Scientist: The target is a bacterial stress responsive A/B barrel domain: MIKHVVAFRMDKKLSADEKTDAMNKMKSLLEALPPKIDELEAAEVGINFNPTDAAFDVVLTTTHLSKEALGTYAGHPEHLEVLAYIRSVISERIVVDYEVS

The starting binder is a nanobody, numbered sequentially rather than by an antibody scheme: QVQLQESGGGLVQAGGSLRLSCAASGSIYGIVDAGWYRQAPGKEREFVAGIFDGTLLVYADSVKGRFTISRDNDTVYLQMNSLKPEDTAVYYCAAEALVENYRNWSRFYWGQGTQVTVSS

Co-folded model of the target and the binder:
């Protein structure tokens, strides 16, 4: 079992209202992916409530049955369509991939 | 510290072609993914074409078969053929670049935009 964890910072050029709208849209689009992608077992999006200097704004956690399934998800057309939107509203991302038994 | 600079925009007749270039500078570990977005007056910015996961080419339906994205090291190109008046917009290059040599950490950069005007 694989966990894919991605943290995002929102684009600094977004207004406060634009940031809120973008984060909610990211959450909606990402959490709608599991029924569309067989290789994606689960997707959970968290929106950070505690804005510190070290804080990121949004975290995605996805679950996959294998490293191969993670790779297939990464290139899946449904995922890429959502990613095209996400890239338009974020400034930074960090990724951690780990195994769970 | 990736810097992006677009070129190749201009005025062209409908049916014509333009080739946009986006030059990136910085670390050789820099560009992971790249893309083109456009914004017409009074409209929201929209996705045009992208290179995802280093190799996967994705196009908006409105440009499929007419536009080709490609990359040569730190330069990203958009070949635009069979241009239509509705392709008139400011075109922005966007790139995801690694922070130093950390494969798990990236930042997203935008160019300043280049105007494409397609006259009928």
């Amino acid at each position: 079992m694989i966990k894919h964890v991605v943290a995002f910072r929102m684009d600094k050029k977004l207004s406060a209202d634009e940031k809120t709208d973008a984060m909610n849209k990211m959450k909606s689009l990402l959490e709608a992916l599991p029924p569309k992608i067989d290789e994606l077992e689960a997707a959970e999006v968290g929106i950070n409530f505690n804005p510190t200097d070290a804080a990121f704004d949004v975290v995605l956690t996805t679950t996959h049955l294998s490293k191969e399934a993670l790779g297939t998800y990464a290139g899946h057309p449904e995922h890429l369509e959502v990613l095209a939107y996400i890239r338009s509203v974020i400034s930074e991302r960090i990724v951690v991939d780990y195994e769970v038994s | 510290q990736v810097q992006l600079q677009e070129s190749g925009g201009g005025l062209v007749q409908a049916g014509g072609s333009l080739r946009l270039s986006c030059a990136a500078s910085g670390s050789i570990y820099g560009i992971v993914d790249a893309g083109w977005y456009r914004q017409a007056p009074g409209k929201e910015r929209e996705f045009v074409a992208g290179i995802f996961d280093g190799t996967l080419l994705v196009y908006a339906d409105s440009v499929k078969g007419r536009f080709t994205i490609s990359r040569d090291n730190d330069t990203v190109y958009l070949q635009m053929n069979s241009l239509k008046p509705e392709d008139t917009a400011v075109y922005y290059c966007a790139a995801e670049a690694l922070v130093e040599n950390y494969r798990n950490w990236s930042r997203f950069y935008w160019g300043q935009g280049t105007q494409v005007t397609v006259s009928s």

How does it sit?

Colleague: Its CDR3 runs along a target strand, pairing backbones with the target's Ser91, Arg93 and Val95. CDR2 and framework residues cover the helical surface from target Ala74 to Ser88. Every structure and outcome here is computed, not measured in an assay.

Scientist: Take phenylalanine 52 to tyrosine with serine 106 to aspartate. Phe52, in CDR2, rests on target Leu80, Leu83, Ala84 and Arg87; Ser106, in CDR3, pairs backbones with target Arg93. Which binds more strongly, this design or the start?

Colleague: The start is predicted to, by far. The variant has no reliable pose. A hydroxyl may suit that greasy patch poorly, but either mutation could be responsible.

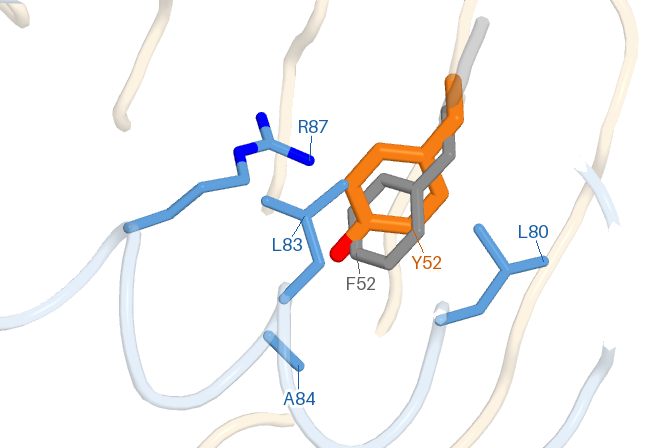
Phenylalanine 52 to tyrosine, overlaid on the earlier pose by target Leu80, Leu83, Ala84 and Arg87, with the old side chain gray, the new orange and target residues blue. Throughout, dashed lines are the polar contacts of just the one model drawn; only those that persist from model to model count as bonds in the text.

Scientist: Glu96, in CDR3, forms a salt bridge with target Arg93. Does glutamate 96 to proline enhance binding?

Colleague: No, predicted binding falls sharply, with no dependable pose. Proline removes the charge and constrains the backbone, and both probably hurt.

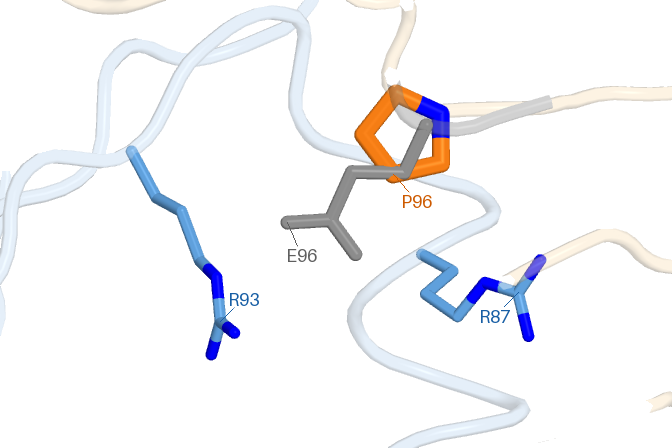
Glutamate 96 to proline, overlaid on the earlier pose near target Arg87 and Arg93.

Scientist: Consider serine 106 to proline with phenylalanine 108 to isoleucine. Ser106 pairs with target Arg93, while Phe108, also in CDR3, touches target Arg87 and Ile90 through Arg93, bonding to Ser91's backbone. Do they undermine the running best?

Colleague: Yes, severely in the prediction, and the pose is uncertain. Proline lacks the amide hydrogen used in strand pairing, a plausible cause, though not an isolated one.

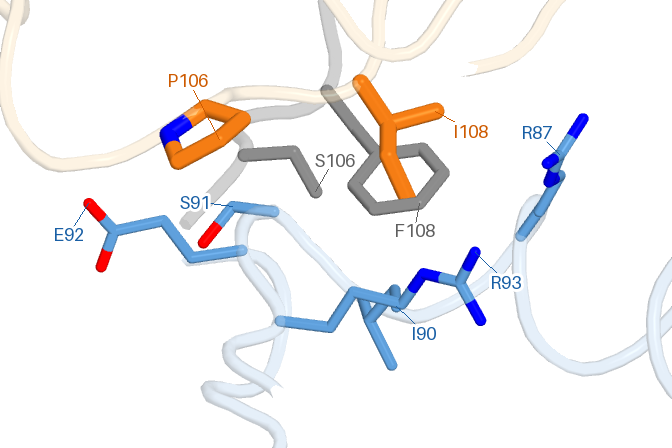
Serine 106 to proline and phenylalanine 108 to isoleucine, with target Arg87 and Ile90 through Arg93.

Scientist: Is phenylalanine 52 to leucine with arginine 107 to histidine harmful or helpful? Phe52 covers the target helix, and CDR3's Arg107 forms a salt bridge with target Glu92.

Colleague: Very harmful, the prediction suggests, leaving no trustworthy pose. Leucine offers less packing surface and histidine is mostly uncharged, so either could matter.

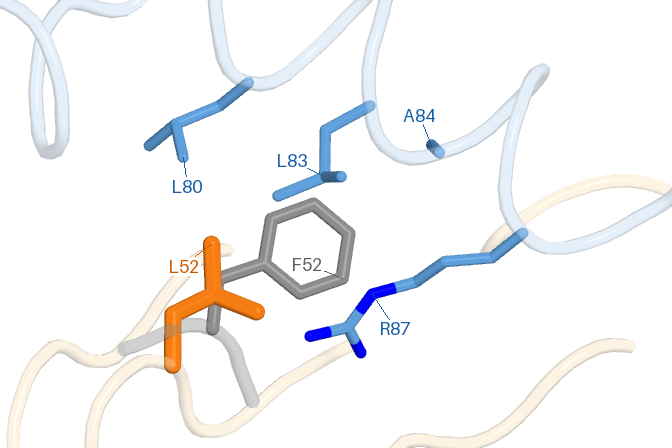
Phenylalanine 52 to leucine, with target Leu80, Leu83, Ala84 and Arg87.

Scientist: Val58, in CDR2, touches target Leu80. How does binding shift, if at all, with valine 58 to leucine?

Colleague: It is predicted to shift upward, making this the running best. Leu58 keeps that contact and adds target Glu81, so its extra reach probably improves packing.

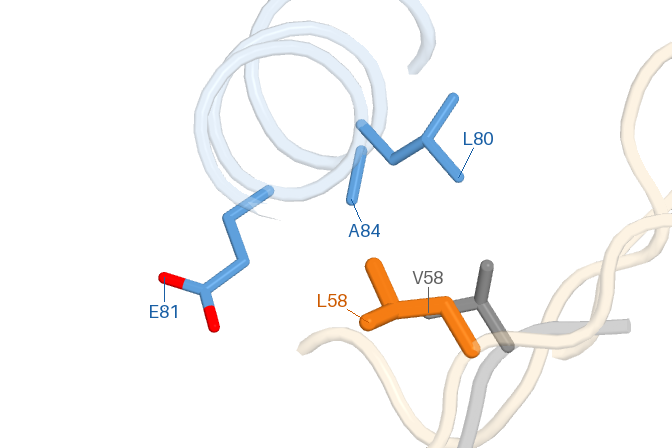
Valine 58 to leucine, with target Leu80, Glu81 and Ala84.

Scientist: Next comes aspartate 53 to leucine with tryptophan 105 to arginine. Asp53, in CDR2, currently has no steady contact; CDR3's Trp105 hydrogen-bonds to target Glu92 and lies against it and Ile94. How does this rank against the running best?

Colleague: The variant appears stronger in the prediction, and both mutations stay. Leu53 meets target Ala74. Arg105 still touches target Ile94 and forms a salt bridge with Glu92, despite the like charge of target Arg9 nearby. Either gain could explain it.

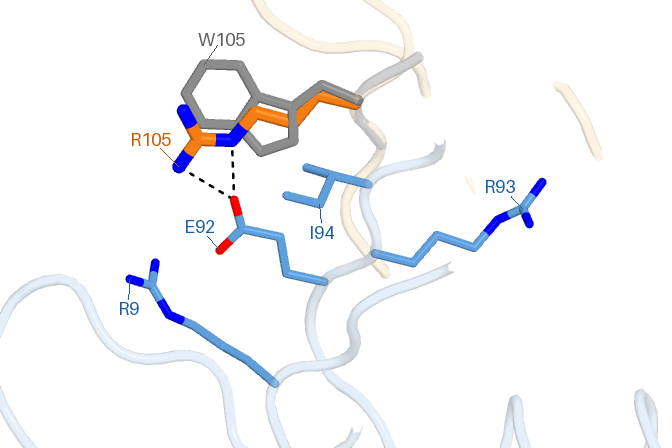
Tryptophan 105 to arginine, with target Arg9, Glu92, Arg93 and Ile94.

Scientist: Does leucine 56 to tyrosine with asparagine 104 to methionine enhance binding? Leu56, in CDR2, sits on target Gly75 and Leu80; Asn104, in CDR3, touches target Val95 and pairs with its backbone.

Colleague: No, predicted binding drops greatly. Tyr56 keeps the same partners, Met104 loses only the packing, and framework Tyr37 gains target Arg87. These contacts don't explain so large a fall.

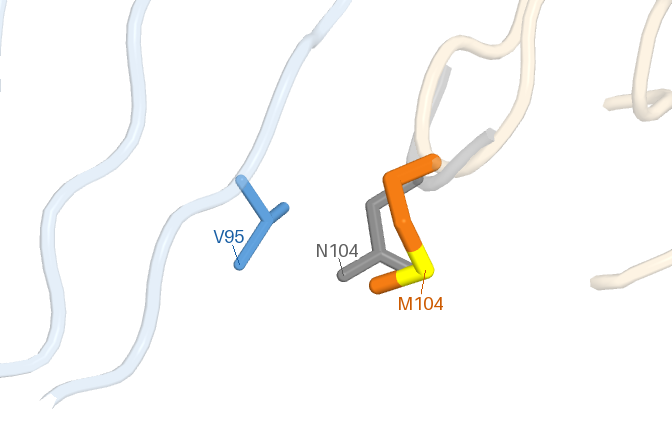
Asparagine 104 to methionine, with target Val95.

Scientist: What about phenylalanine 52 to leucine with leucine 58 to isoleucine? Both old residues touch target Leu80 and its helical neighbours. Does that undermine the running best?

Colleague: Yes, heavily by prediction, with no reliable pose. Both designs carrying Leu52 fare this way, suggesting the ring matters, though neither isolates it.

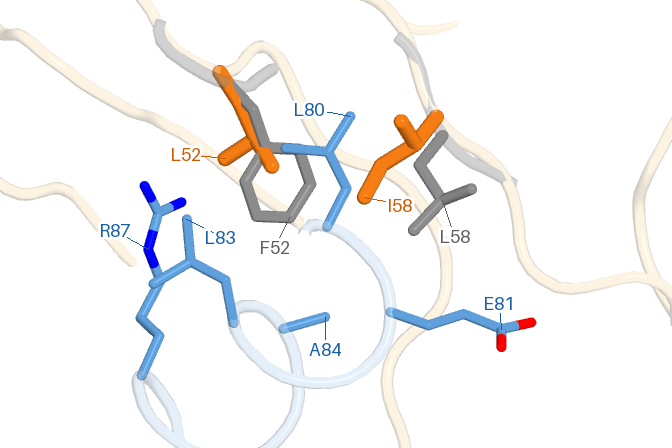
Phenylalanine 52 to leucine and leucine 58 to isoleucine, with target Leu80, Glu81, Leu83, Ala84 and Arg87.

Scientist: Is serine 106 to glutamate with phenylalanine 108 to leucine harmful or helpful? The old residues pair with the backbones of target Arg93 and Ser91, respectively.

Colleague: Computed to be very harmful. Leu108 holds target Arg87 and Ser91, but Glu106 loses steady contact, Asn104 leaves target Val95, and Arg105 leaves target Ile94. The strand pairing seems to peel apart.

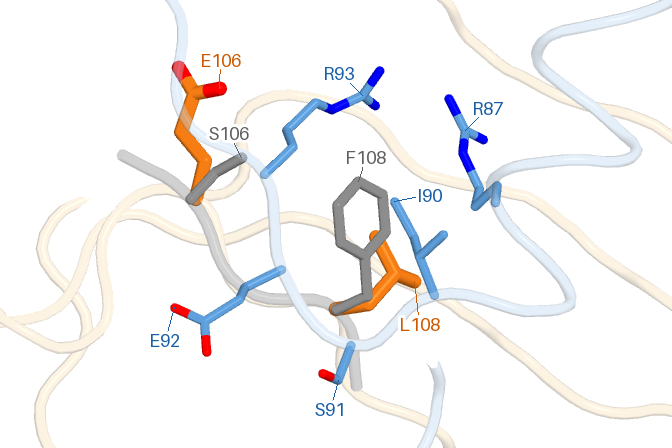
Serine 106 to glutamate and phenylalanine 108 to leucine, with target Arg87 and Ile90 through Arg93.

Scientist: How does binding shift with arginine 103 to proline and phenylalanine 108 to isoleucine? Arg103, in CDR3, has no steady contact; Phe108 spans the target's helix and strand.

Colleague: Upward, as predicted, and both join the running best. Ile108 retains target Arg87, Ile90 and Ser91, including the backbone bond. Pro103 makes no lasting contact, and Asn104 stops packing against target Val95. Contacts don't explain the gain; proline might stiffen the loop. Ile108 being tolerated also points to Pro106 in the earlier loss.

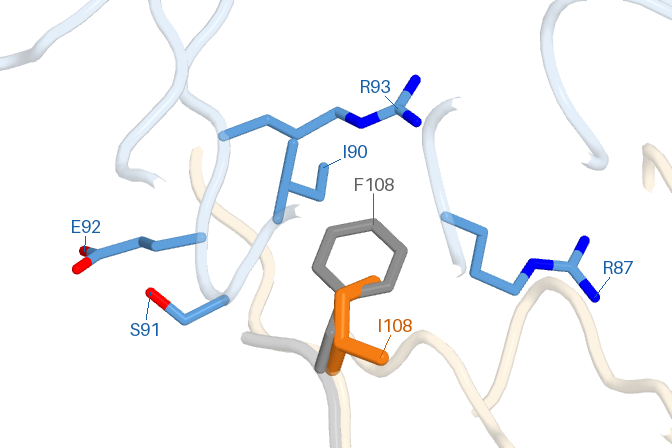
Phenylalanine 108 to isoleucine, with target Arg87 and Ile90 through Arg93.

Scientist: Val32, in CDR1, has no steady contact. Rank valine 32 to isoleucine against the running best: which binds more strongly?

Colleague: Neither; they look equivalent in the prediction, so valine stays. Ile32 only grazes target Arg93, probably too lightly to matter.

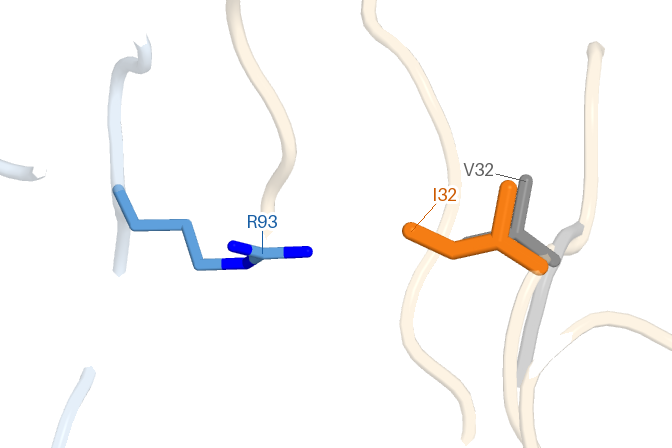
Valine 32 to isoleucine, with target Arg93.

Scientist: Leu56 lies on target Gly75 and Leu80. Does leucine 56 to isoleucine enhance binding?

Colleague: No, predicted binding is essentially unaltered, and leucine remains. Ile56 keeps both contacts, as suits a similar side chain, although binder Ala34 loses its backbone bond to target Arg87.

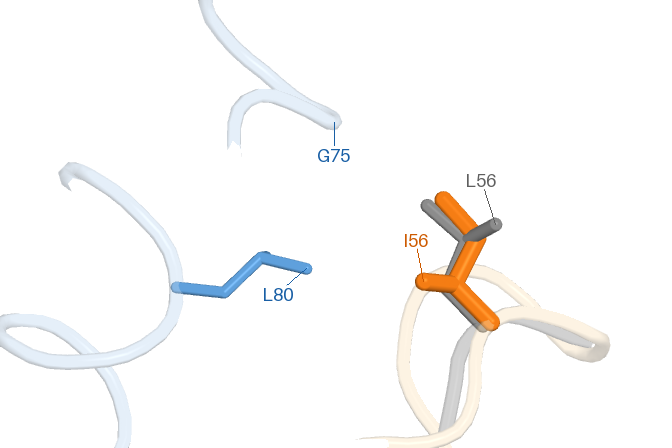
Leucine 56 to isoleucine, with target Gly75 and Leu80.

Scientist: Take alanine 34 to isoleucine with tyrosine 102 to glutamate. Ala34, in CDR1, has that bond to target Arg87; Tyr102, in CDR3, has no steady contact. Do they undermine the running best?

Colleague: No, they are predicted to build on it, and both are kept. Neither new residue holds the target, and Leu53 slips from target Ala74. However, binder Asp33 and Glu96 now touch target Arg87, with Glu96 adding a salt bridge. The benefit may be indirect, settling acids around that arginine.

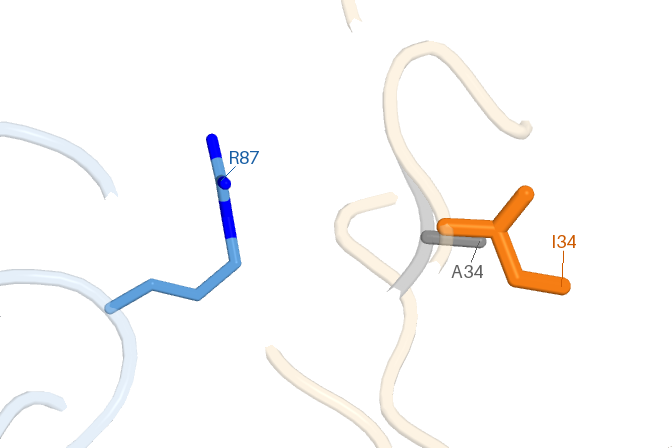
Alanine 34 to isoleucine, with target Arg87.

Scientist: Is asparagine 104 to threonine with isoleucine 108 to aspartate harmful or helpful? Asn104 pairs with target Val95; Ile108 contacts target Arg87, Ile90 and Ser91.

Colleague: Decidedly harmful, by prediction. Both backbone bonds survive and Asp108 forms a salt bridge with target Arg93, but it abandons Arg87 and Ile90. Binder Tyr37 gains packing on target Arg87 as Glu96 loses it. The new charge may not repay the lost hydrophobic contact, though Thr104 could contribute.

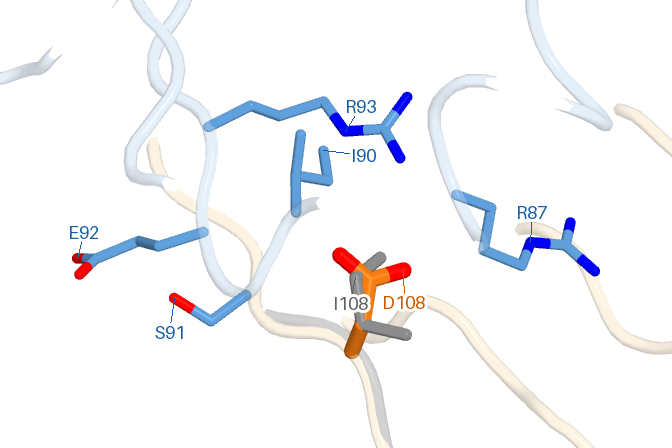
Isoleucine 108 to aspartate, with target Arg87 and Ile90 through Arg93.

Scientist: Glu96 now bridges target Arg87 and Arg93. How does binding shift with glutamate 96 to proline here?

Colleague: Steeply downward in the prediction, again without a dependable pose. Losing the acid between two arginines is a likely reason, alongside backbone strain.

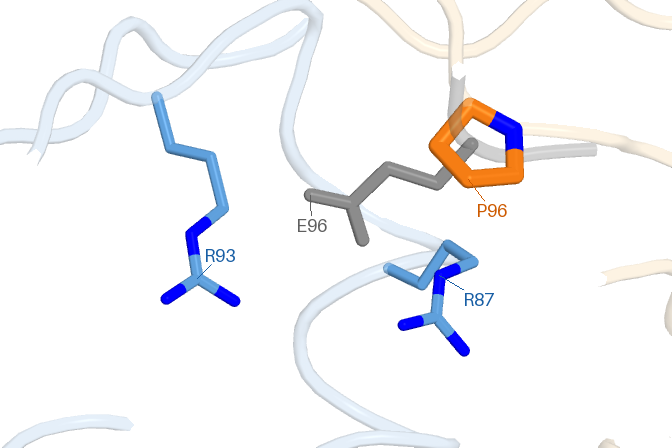
Glutamate 96 to proline, overlaid on the earlier pose beside target Arg87 and Arg93.

Scientist: Rank leucine 53 to arginine with serine 106 to alanine against the running best. Leu53 just brushes target Ala74 and Gly75; Ser106 pairs with target Arg93.

Colleague: They are predicted to be about level, so neither mutation is kept. Arg53 touches target Ala74 and hydrogen-bonds to Gly71's backbone. Ala106 keeps the pairing and rests against target Arg93, while Glu96 stops packing on target Arg87. A small side chain seems sufficient at 106.

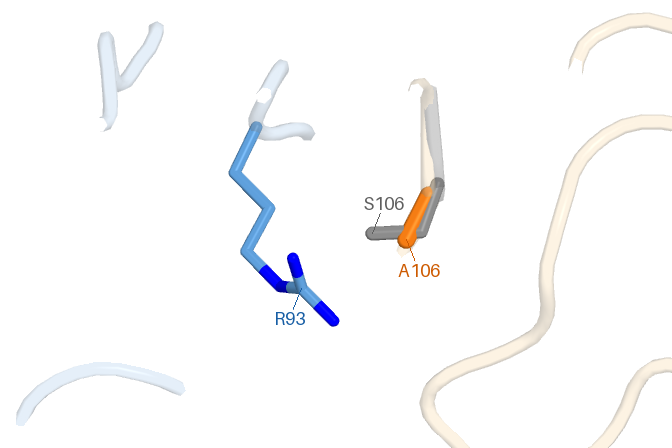
Serine 106 to alanine, with target Arg93.

Scientist: Which design is best overall?

Colleague: The one carrying Ile34, Leu53, Leu58, Glu102, Pro103, Arg105 and Ile108. It has a confidently modelled interface and is predicted to bind far better than the start: QVQLQESGGGLVQAGGSLRLSCAASGSIYGIVDIGWYRQAPGKEREFVAGIFLGTLLLYADSVKGRFTISRDNDTVYLQMNSLKPEDTAVYYCAAEALVENEPNRSRIYWGQGTQVTVSS

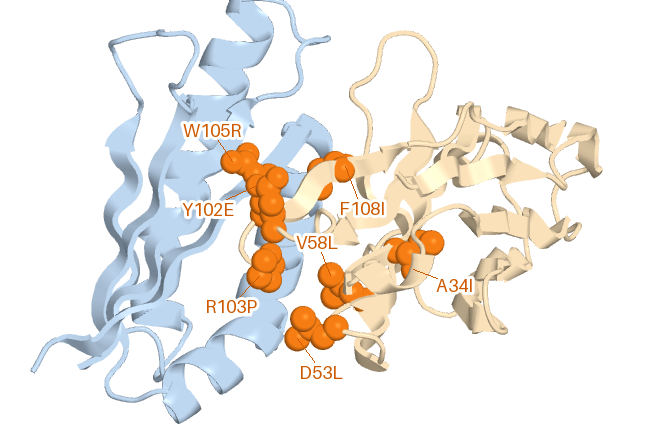
The final complex, target pale blue and binder pale orange, with side chains that differ from the start as orange spheres.

Scientist: So what does this target want from a binder?

Colleague: The predictions favor hydrophobic cover around the target's Leu80 and Ala84: phenylalanine at binder position 52, leucine at 58, and leucine or isoleucine at 56, with framework Tyr37, Phe47 and Trp110 alongside. They favor acids at 33 and 96 facing target Arg87, with Glu96 also reaching Arg93, and arginine at 105 suits target Glu92. Binder positions 104, 106 and 108 should pair with the target strand, with a small residue at 106 and a hydrophobic one at 108.

They argue most clearly against proline at 96. On the weaker evidence of paired mutations, they also discourage replacing Phe52 or Asn104, tyrosine at 56, proline or acids at 106, and aspartate at 108.